# Tuning a minibinder against Xanthomonas CutC

The surface this binder covers is a patch of loops, flanked by helices and a short stretch of strand, on the PF03932 family protein CutC from Xanthomonas campestris pv. campestris. The binder is a helical miniprotein of 63 residues.

Target sequence: MGLEVAADSVGSALAAQDGGAIRVELCGGLDGGGLTPSFGTLAVVRERLQIPLYVLIRPRVGDFVFDAAEVEVMRRDVEQCVRLGCDGVVLGALDPQGQVDLPAMRALIEAAGTLGVTFHRAIDVSADPARVLEDAITLGCERVLTSGARASALEGVETIAALVRQAGERISIMPGAGVSAANVQALRAGTGAREFHASARGPVAAQVHAPHPYITDLGGDYQRTDVARVRSIVQLLQTA

Starting binder: PREEVVETFRRNLRRILRELALGGERARAQARRMLARLVRRTRFLKGITPEDEREIREVERAL

Here is the predicted structure of the unmutated complex.
């Protein structure tokens, strides 16, 4: 039983480790669903993190239908993760019909080489999650991150459980979206999953005290991984 | 292209051997995971030729 923590800063990645996460998914801009982290963030986290480091490869917001230039961006970002000695990458690509984009995935899997691969929540917006799961297995992914095609893992519990049964021992199904201390034991019991994904974030107050009444898109409070929230989830997963 | 896939395969085998050379049980376990991933992906990307099998077995014997 283990917790992967999505972290969008050096501080959050280290908090995840201190809280007992088994793995970090490093990204940028978690408020928008996450993007590929900057090289600087990646390099510093790689130097300091002792637990496995997986890196989100997502070049922009929006859907997961990427053009050739975007796939090339992703491929180069994967190569950088390989050069830095990351443990894995997190990615997914769909075609306009909502099926796996096999040409894009072939290029990305080739670039990933010996790194682990998690197929992310693109499955939740696909035309056929059961088919995407089989494609992820064929592609050699170790894991699928899913909310069961629902807004939260708890709402998607039945679909996640069906994917767990379909997968058997061939691939890990990891529930994500809205996972917290309040629901992780229900998710474990309801899905049969052995790994869970959460950001475990708490609020951080902005430090600038000077007023800026006309600026609403910058400078405000934000969220970061909270060690105590990570610990709470980890402890609940270890209670057997 | 197919030639680039073959070159990438061989580069990744060398990366596995470099990992193994770090020494110890942790490095050996990591090299095993890396090899399993590479074999599965190579089968999907290009298939496994008899030459590939020989190269894989040489790495397996070092593990």
């Amino acid at each position: 039983m283990g917790l992967e923590v999505a972290a969008d800063s050096v501080g959050s990645a280290l908090a995840a480790q201190d809280g007992g996460a088994i793995r970090v998914e490093l990204c940028g801009g978690l408020d928008g669903g996450g993007l590929t982290p900057s090289f600087g963030t990646l390099a510093v986290v790689r130097e300091r993190l002792q637990i496995p480091l997986y890196v989100l490869i997502r070049p922009r917001v929006g859907d997961f239908v990427f053009d050739a230039a975007e796939v090339e961006v992703m491929r180069r970002d994967v190569e950088q993760c390989v050069r830095l000695g990351c443990d894995g990458v997190v990615l997914g690509a769909l075609d306009p019909q909502g099926q796996v984009d096999l040409p894009a995935m072939r290029a990305l899997i080739e670039a990933a080489g010996t790194l682990g691969v998690t197929f992310h929540r693109a499955i939740d917006v696909s035309a056929d999650p059961a088919r995407v799961l089989e494609d992820a297995i064929t592609l050699g992914c170790e894991r699928v991150l899913t909310s069961g095609a629902r807004a939260s893992a708890l709402e998607g519990v039945e679909t996640i459980a069906a994917l767990v049964r379909q997968a058997g021992e061939r691939i890990s199904i990891m529930p994500g979206a809205g996972v917290s201390a309040a629901n992780v034991q229900a998710l474990r019991a309801g899905t049969g999953a052995r790994e869970f994904h959460a950001s475990a974030r708490g609020p951080v107050a902005a430090q600038v005290h000077a007023p800026h009444p006309y600026i609403t898109d910058l400078g405000g409070d934000y969220q970061r991984t909270d060690v105590a929230r990570v610990r709470s989830i980890v402890q609940l997963l270890q209670t057997a | 292209p197919r030639e680039e896939v073959v070159e990438t395969f061989r580069r990744n085998l060398r990366r596995i051997l470099r990992e193994l050379a770090l020494g110890g049980e942790r490095a050996r376990a990591q090299a095993r995971r890396m090899l399993a991933r590479l074999v599965r992906r190579t089968r999907f990307l290009k298939g496994i030729t008899p030459e590939d099998e020989r190269e894989i077995r040489e790495v397996e014997r070092a593990l």

Every structure and binding call here is computed rather than measured. Mutations are always in the binder, and each round is compared with the parent sequence, meaning the best design so far.

## 1. R37N

R37, on binder helix 2, hydrogen-bonds to the backbone of target T114, lies against L115 and G116, and forms a salt bridge with E142. The short version for R37N: binding is predicted to be far worse. The variant finds no reliable docking position, perhaps because this sequence depends on arginine's reach and charge.

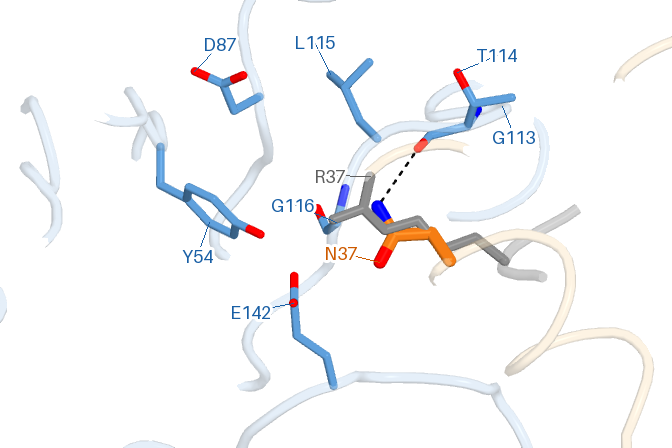
R37N near target T114, L115, G116 and E142, with the old side chain gray, the new one orange and target residues blue. Dashes in these pictures mark polar contacts in a single prediction; the text counts only contacts that most of the models share.

## 2. R41M

R41, a turn further along, touches target I109 and hydrogen-bonds to the backbones of G113, L115 and G140. Of the parent sequence and R41M, the better predicted binder is the parent, by far. No convincing complex emerges, plausibly because methionine's side chain cannot donate those hydrogen bonds.

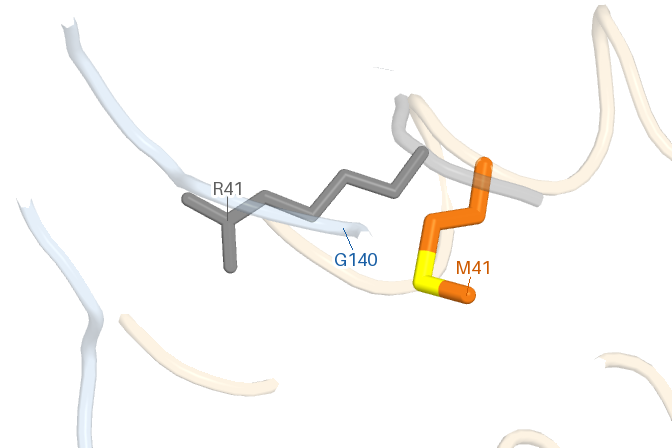
R41M near target G140, with the old binder overlaid on the new pose.

## 3. Q30K+R37N+R41Q+K46H

All four sit on helix 2. Q30 grazes target D87, R37 and R41 hold the loop backbones described above, and K46 has no stable partner. Predicted binding far surpasses that of the parent sequence, so this variant replaces it.

Binder K30 and R33 now form salt bridges with target D87, and K30 bonds to the G85 backbone despite the target's positive R46 nearby. N37 and Q41 keep backbone bonds to target T114 and L115 respectively, while H46 brushes E110. R37N is harmful alone, so its companions presumably compensate, though none can be credited individually.

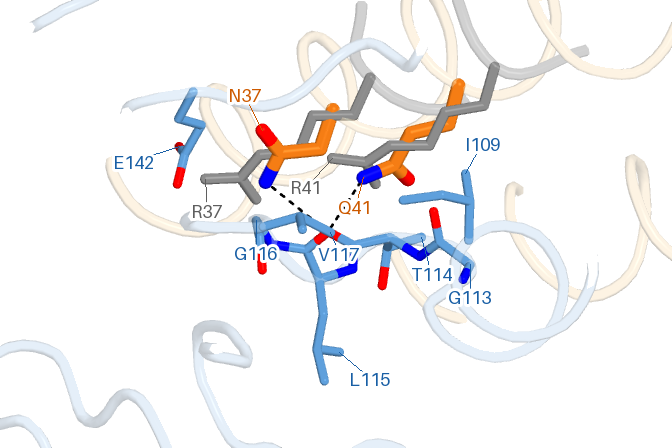
R41Q and R37N beside target I109, T114, L115 and E142.

## 4. R26L

R26, on helix 2, hydrogen-bonds to target Q50. Against the parent sequence, R26L is predicted to leave binding about the same, and it is not kept. Leucine only skims Q50, which suggests that the bond contributes little.

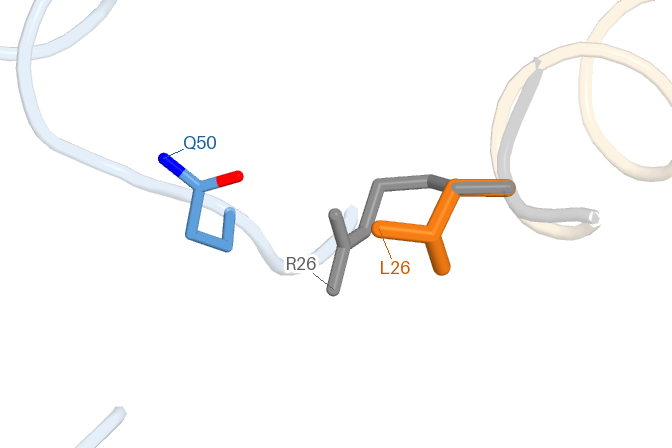
R26L beside target Q50.

## 5. R26S+R40Q

R26 bonds to target Q50, while R40 on helix 2 rests on target G140 and bonds to its backbone. The short version: expect far worse binding. S26 has no lasting contact, and Q40 touches G140 without the hydrogen bond. Since position 26 tolerates leucine, R40Q is the likelier cause.

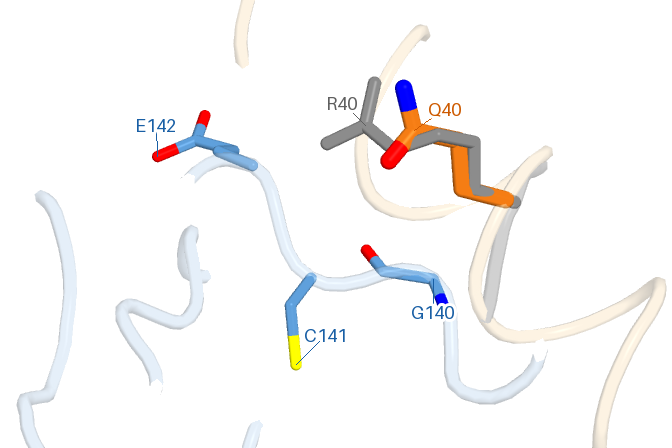
R40Q beside target G140, C141 and E142.

## 6. R15L+L38H+R40K+F44D

R15 on helix 1 touches target V82. On helix 2, L38 grazes target G113 and T114, R40 holds G140, and F44 covers R106, T138 and L139. Between parent and variant, the prediction strongly favors the parent. The variant has no dependable pose. Putting aspartate by a partly hydrophobic patch may contribute, but the four effects cannot be separated.

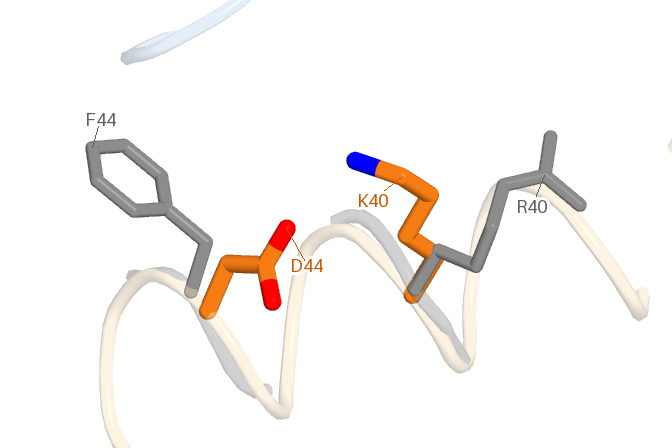
F44D and R40K, with the old binder overlaid on the new pose and no target residue close enough to draw.

## 7. R2S+R26A+Q41K+F44A

R2, in the binder's opening loop, has no regular target contact. R26 bonds to target Q50, Q41 meets I109 and the L115 backbone, and F44 covers R106, T138 and L139. Modelled binding resembles that of the parent sequence, which stays.

K41 bonds to the target G113 and L115 backbones, A26 loses Q50, and A44 makes only glancing contact. Gains and losses may be cancelling.

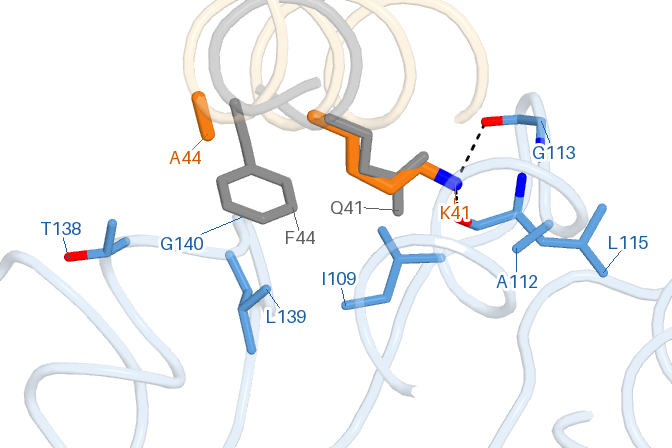
Q41K and F44A among target I109, G113, L115, T138 and L139.

## 8. R2S+F44A

This round repeats two of those mutations, at the non-contacting R2 and at F44 over target R106, T138 and L139. The pair is predicted to make a better binder, and both are carried forward.

S2 remains unengaged, and A44 sits on target L139. Binder Q41 gains a backbone bond to target G113, while N37 settles against T114 and R40 against E142. Removing the bulky ring may let helix 2 seat more closely, although F44A is not tested alone.

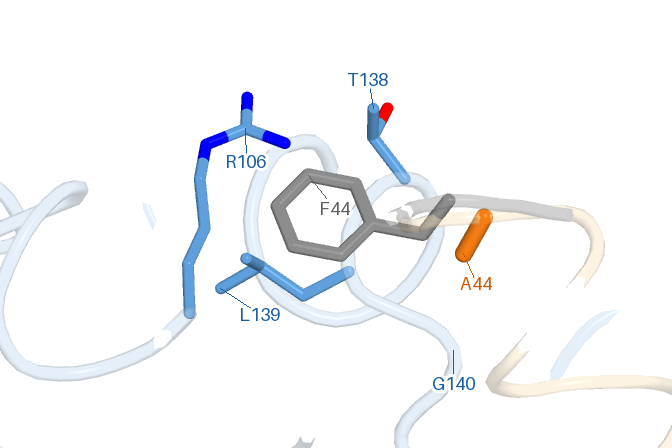
F44A beside target R106, T138, L139 and G140.

## 9. R11E+Q41K

R11 on helix 1 has no stable partner, whereas Q41 touches target I109 and bonds to the G113 and L115 backbones. In short, predicted binding is worse.

K41 keeps those contacts, but binder R40 loses its bond to target G140, N37 its packing against T114, and A44 its contact with L139. Lysine may unsettle its neighbors, though the charge reversal at position 11 could also matter.

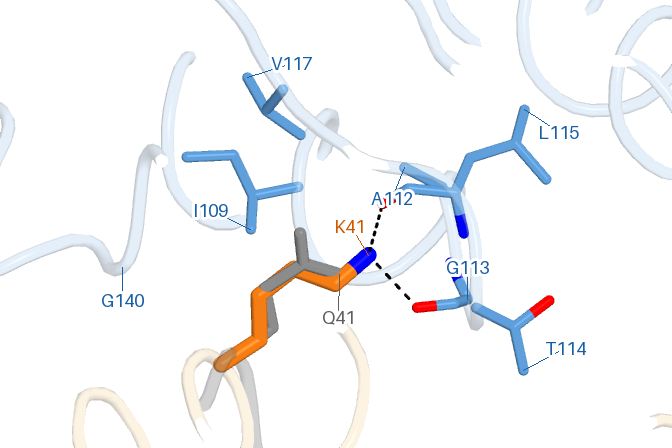
Q41K near target I109, G113, L115 and G140.

## 10. D52M

D52, on helix 3, makes no sustained contact with the target. Of the two sequences, the better predicted binder is the variant, slightly, and it becomes the parent. M52 has no steady partner either, so the contacts do not explain the gain.

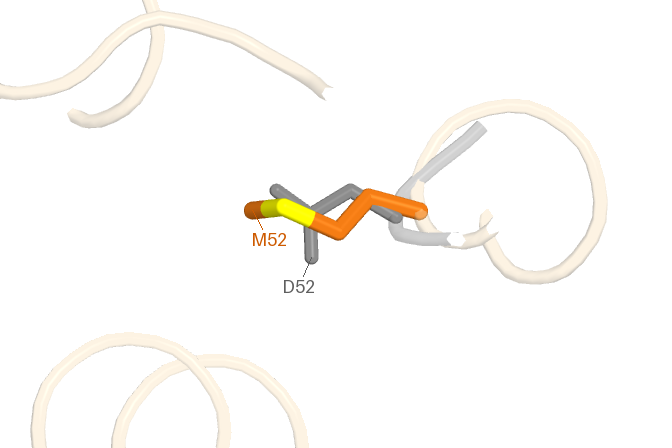
D52M, with no target residue close enough to draw.

## 11. I16V+E19Q+R32K+Q41I

I16 on helix 1 leans on target T114, E19 and R32 are unengaged, and Q41 meets I109, G113 and L115. Computed binding roughly matches that of the parent sequence, which is retained.

V16 only brushes T114, and I41 keeps I109 but gives up the backbone bonds. Packing may substitute for those bonds in this background, unlike with methionine in the starting sequence.

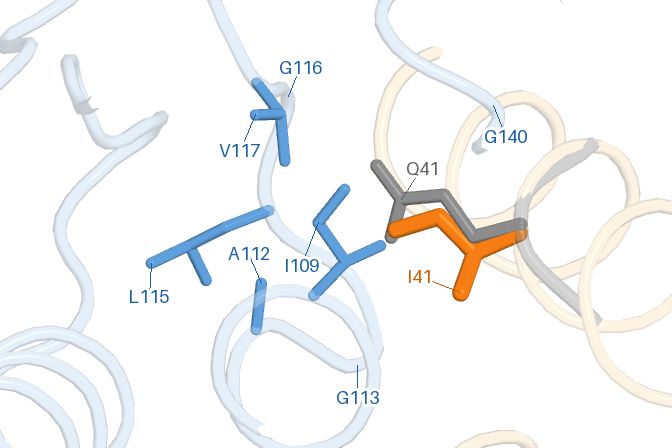
Q41I near target I109, G113 and L115.

## 12. R40K

R40 bonds to the target G140 backbone and lies against G140 and E142. R40K is predicted to leave a far poorer binder. Lysine still touches G140 but loses the bond and the E142 contact. The charge is unchanged, so arginine's longer reach and flat, hydrogen-bonding guanidinium group are probably what count.

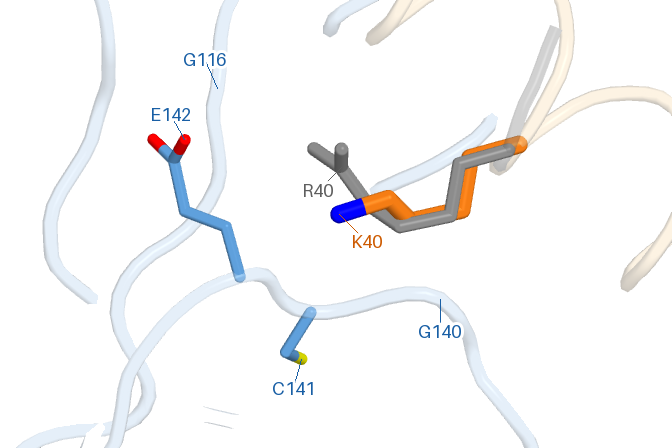
R40K beside target G140, C141 and E142.

## 13. R11E+L20N+A36E+Q41K

R11 and L20 on helix 1 and A36 on helix 2 lack steady contacts, while Q41 engages target I109, G113 and L115. The short version: the model expects worse binding.

K41 preserves those contacts, but packing against target V82, T114 and L139 thins elsewhere. Round 9 shares both R11E and Q41K, so either could be responsible.

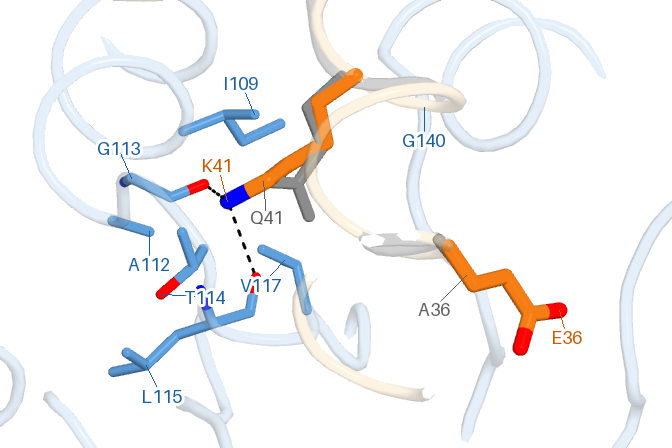
Q41K and A36E, with target I109, G113, T114 and L115.

## 14. N37H

N37 bonds to the target T114 backbone and nestles against T114, L115 and G116. Of the two, the parent sequence is by far the better predicted binder. The variant does not dock convincingly, perhaps because a rigid ring cannot reproduce the backbone bond that asparagine or flexible arginine can make.

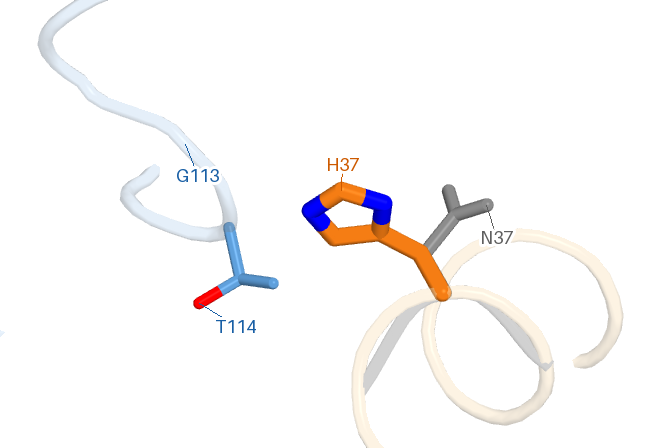
N37H near target G113 and T114, with the old binder overlaid on the new pose.

## 15. A44L

A44 rests on target L139. Predicted binding by A44L trails that of the parent sequence. Leucine meets target T138 instead, while binder R40 loses target E142 and Q41 its bond to L115. This supports the idea that bulk here hinders close seating of the helix.

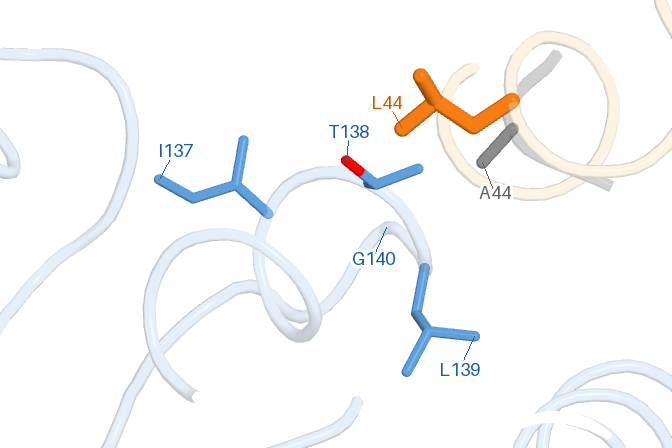
A44L beside target I137, T138, L139 and G140.

## 16. L45E

L45, on helix 2, lies against target R106, I109 and E110, and its own backbone hydrogen-bonds to R106. L45E is predicted to give a much poorer binder. No trustworthy pose remains, probably because glutamate puts a charge against hydrophobic I109 and near negative E110.

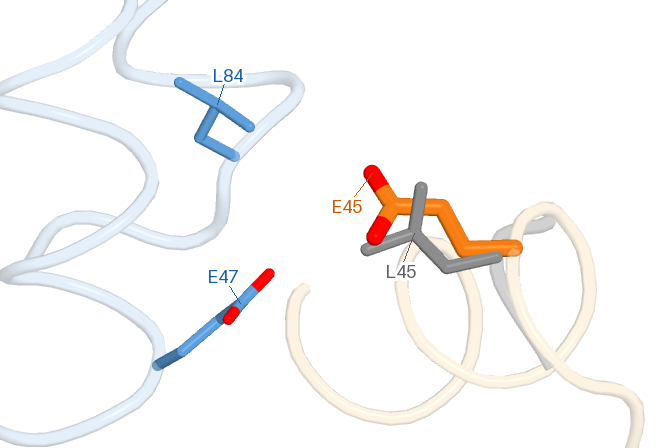
L45E near target E47 and L84, with the old binder overlaid on the new pose.

## 17. T8S

T8, on helix 1, just reaches target E110. The short version for T8S: no real change is predicted, so the parent stays. Serine makes the same faint contact, suggesting that threonine's methyl group matters little.

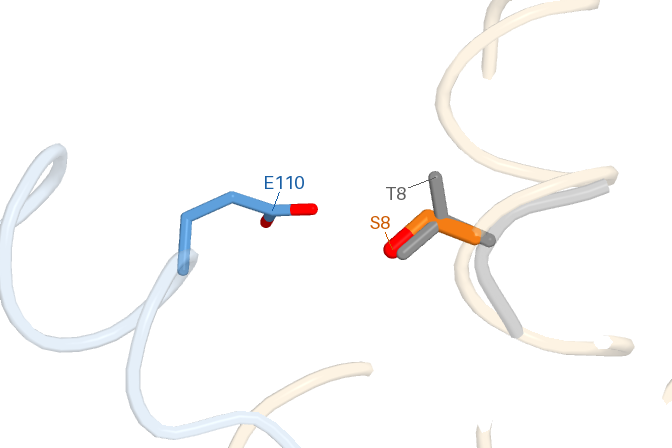
T8S beside target E110.

## What this target wants

The best design carries R2S+Q30K+R37N+R41Q+F44A+K46H+D52M. It is predicted to bind far better than the start, with a confidently modelled interface.

Final binder: PSEEVVETFRRNLRRILRELALGGERARAKARRMLANLVRQTRALHGITPEMEREIREVERAL

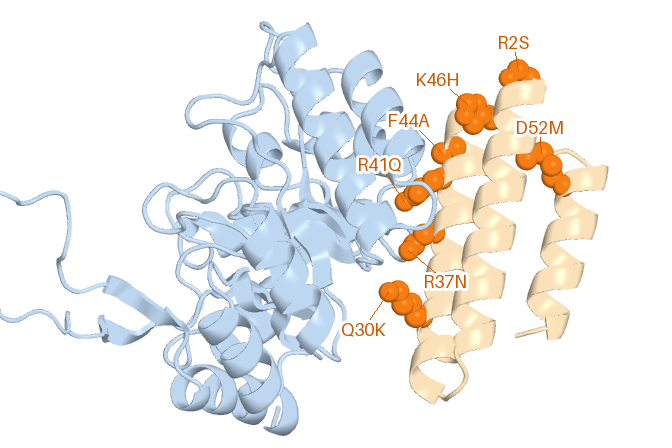
The final complex, with the target pale blue, the binder pale orange and side chains that differ from the start as orange spheres.

The predictions favor an interface carried by binder helix 2, with polar side chains reaching the target's loop backbones. They prefer arginine at 40 for target G140 and, in the final background, asparagine at 37 for T114. Glutamine at 41 suits G113 and L115, though isoleucine is tolerated in one combination. Beside these, they favor a small residue at 44 over target L139 and a hydrophobic leucine at 45 against I109. Binder K30 and R33 offer positive charge to target D87, although their separate value is untested.

The modelled results argue against lysine at 40, histidine at 37, bulk at 44 and glutamate at 45, and against making R37N or R41M alone in the starting sequence. Binder positions 8 and 26 appear more forgiving.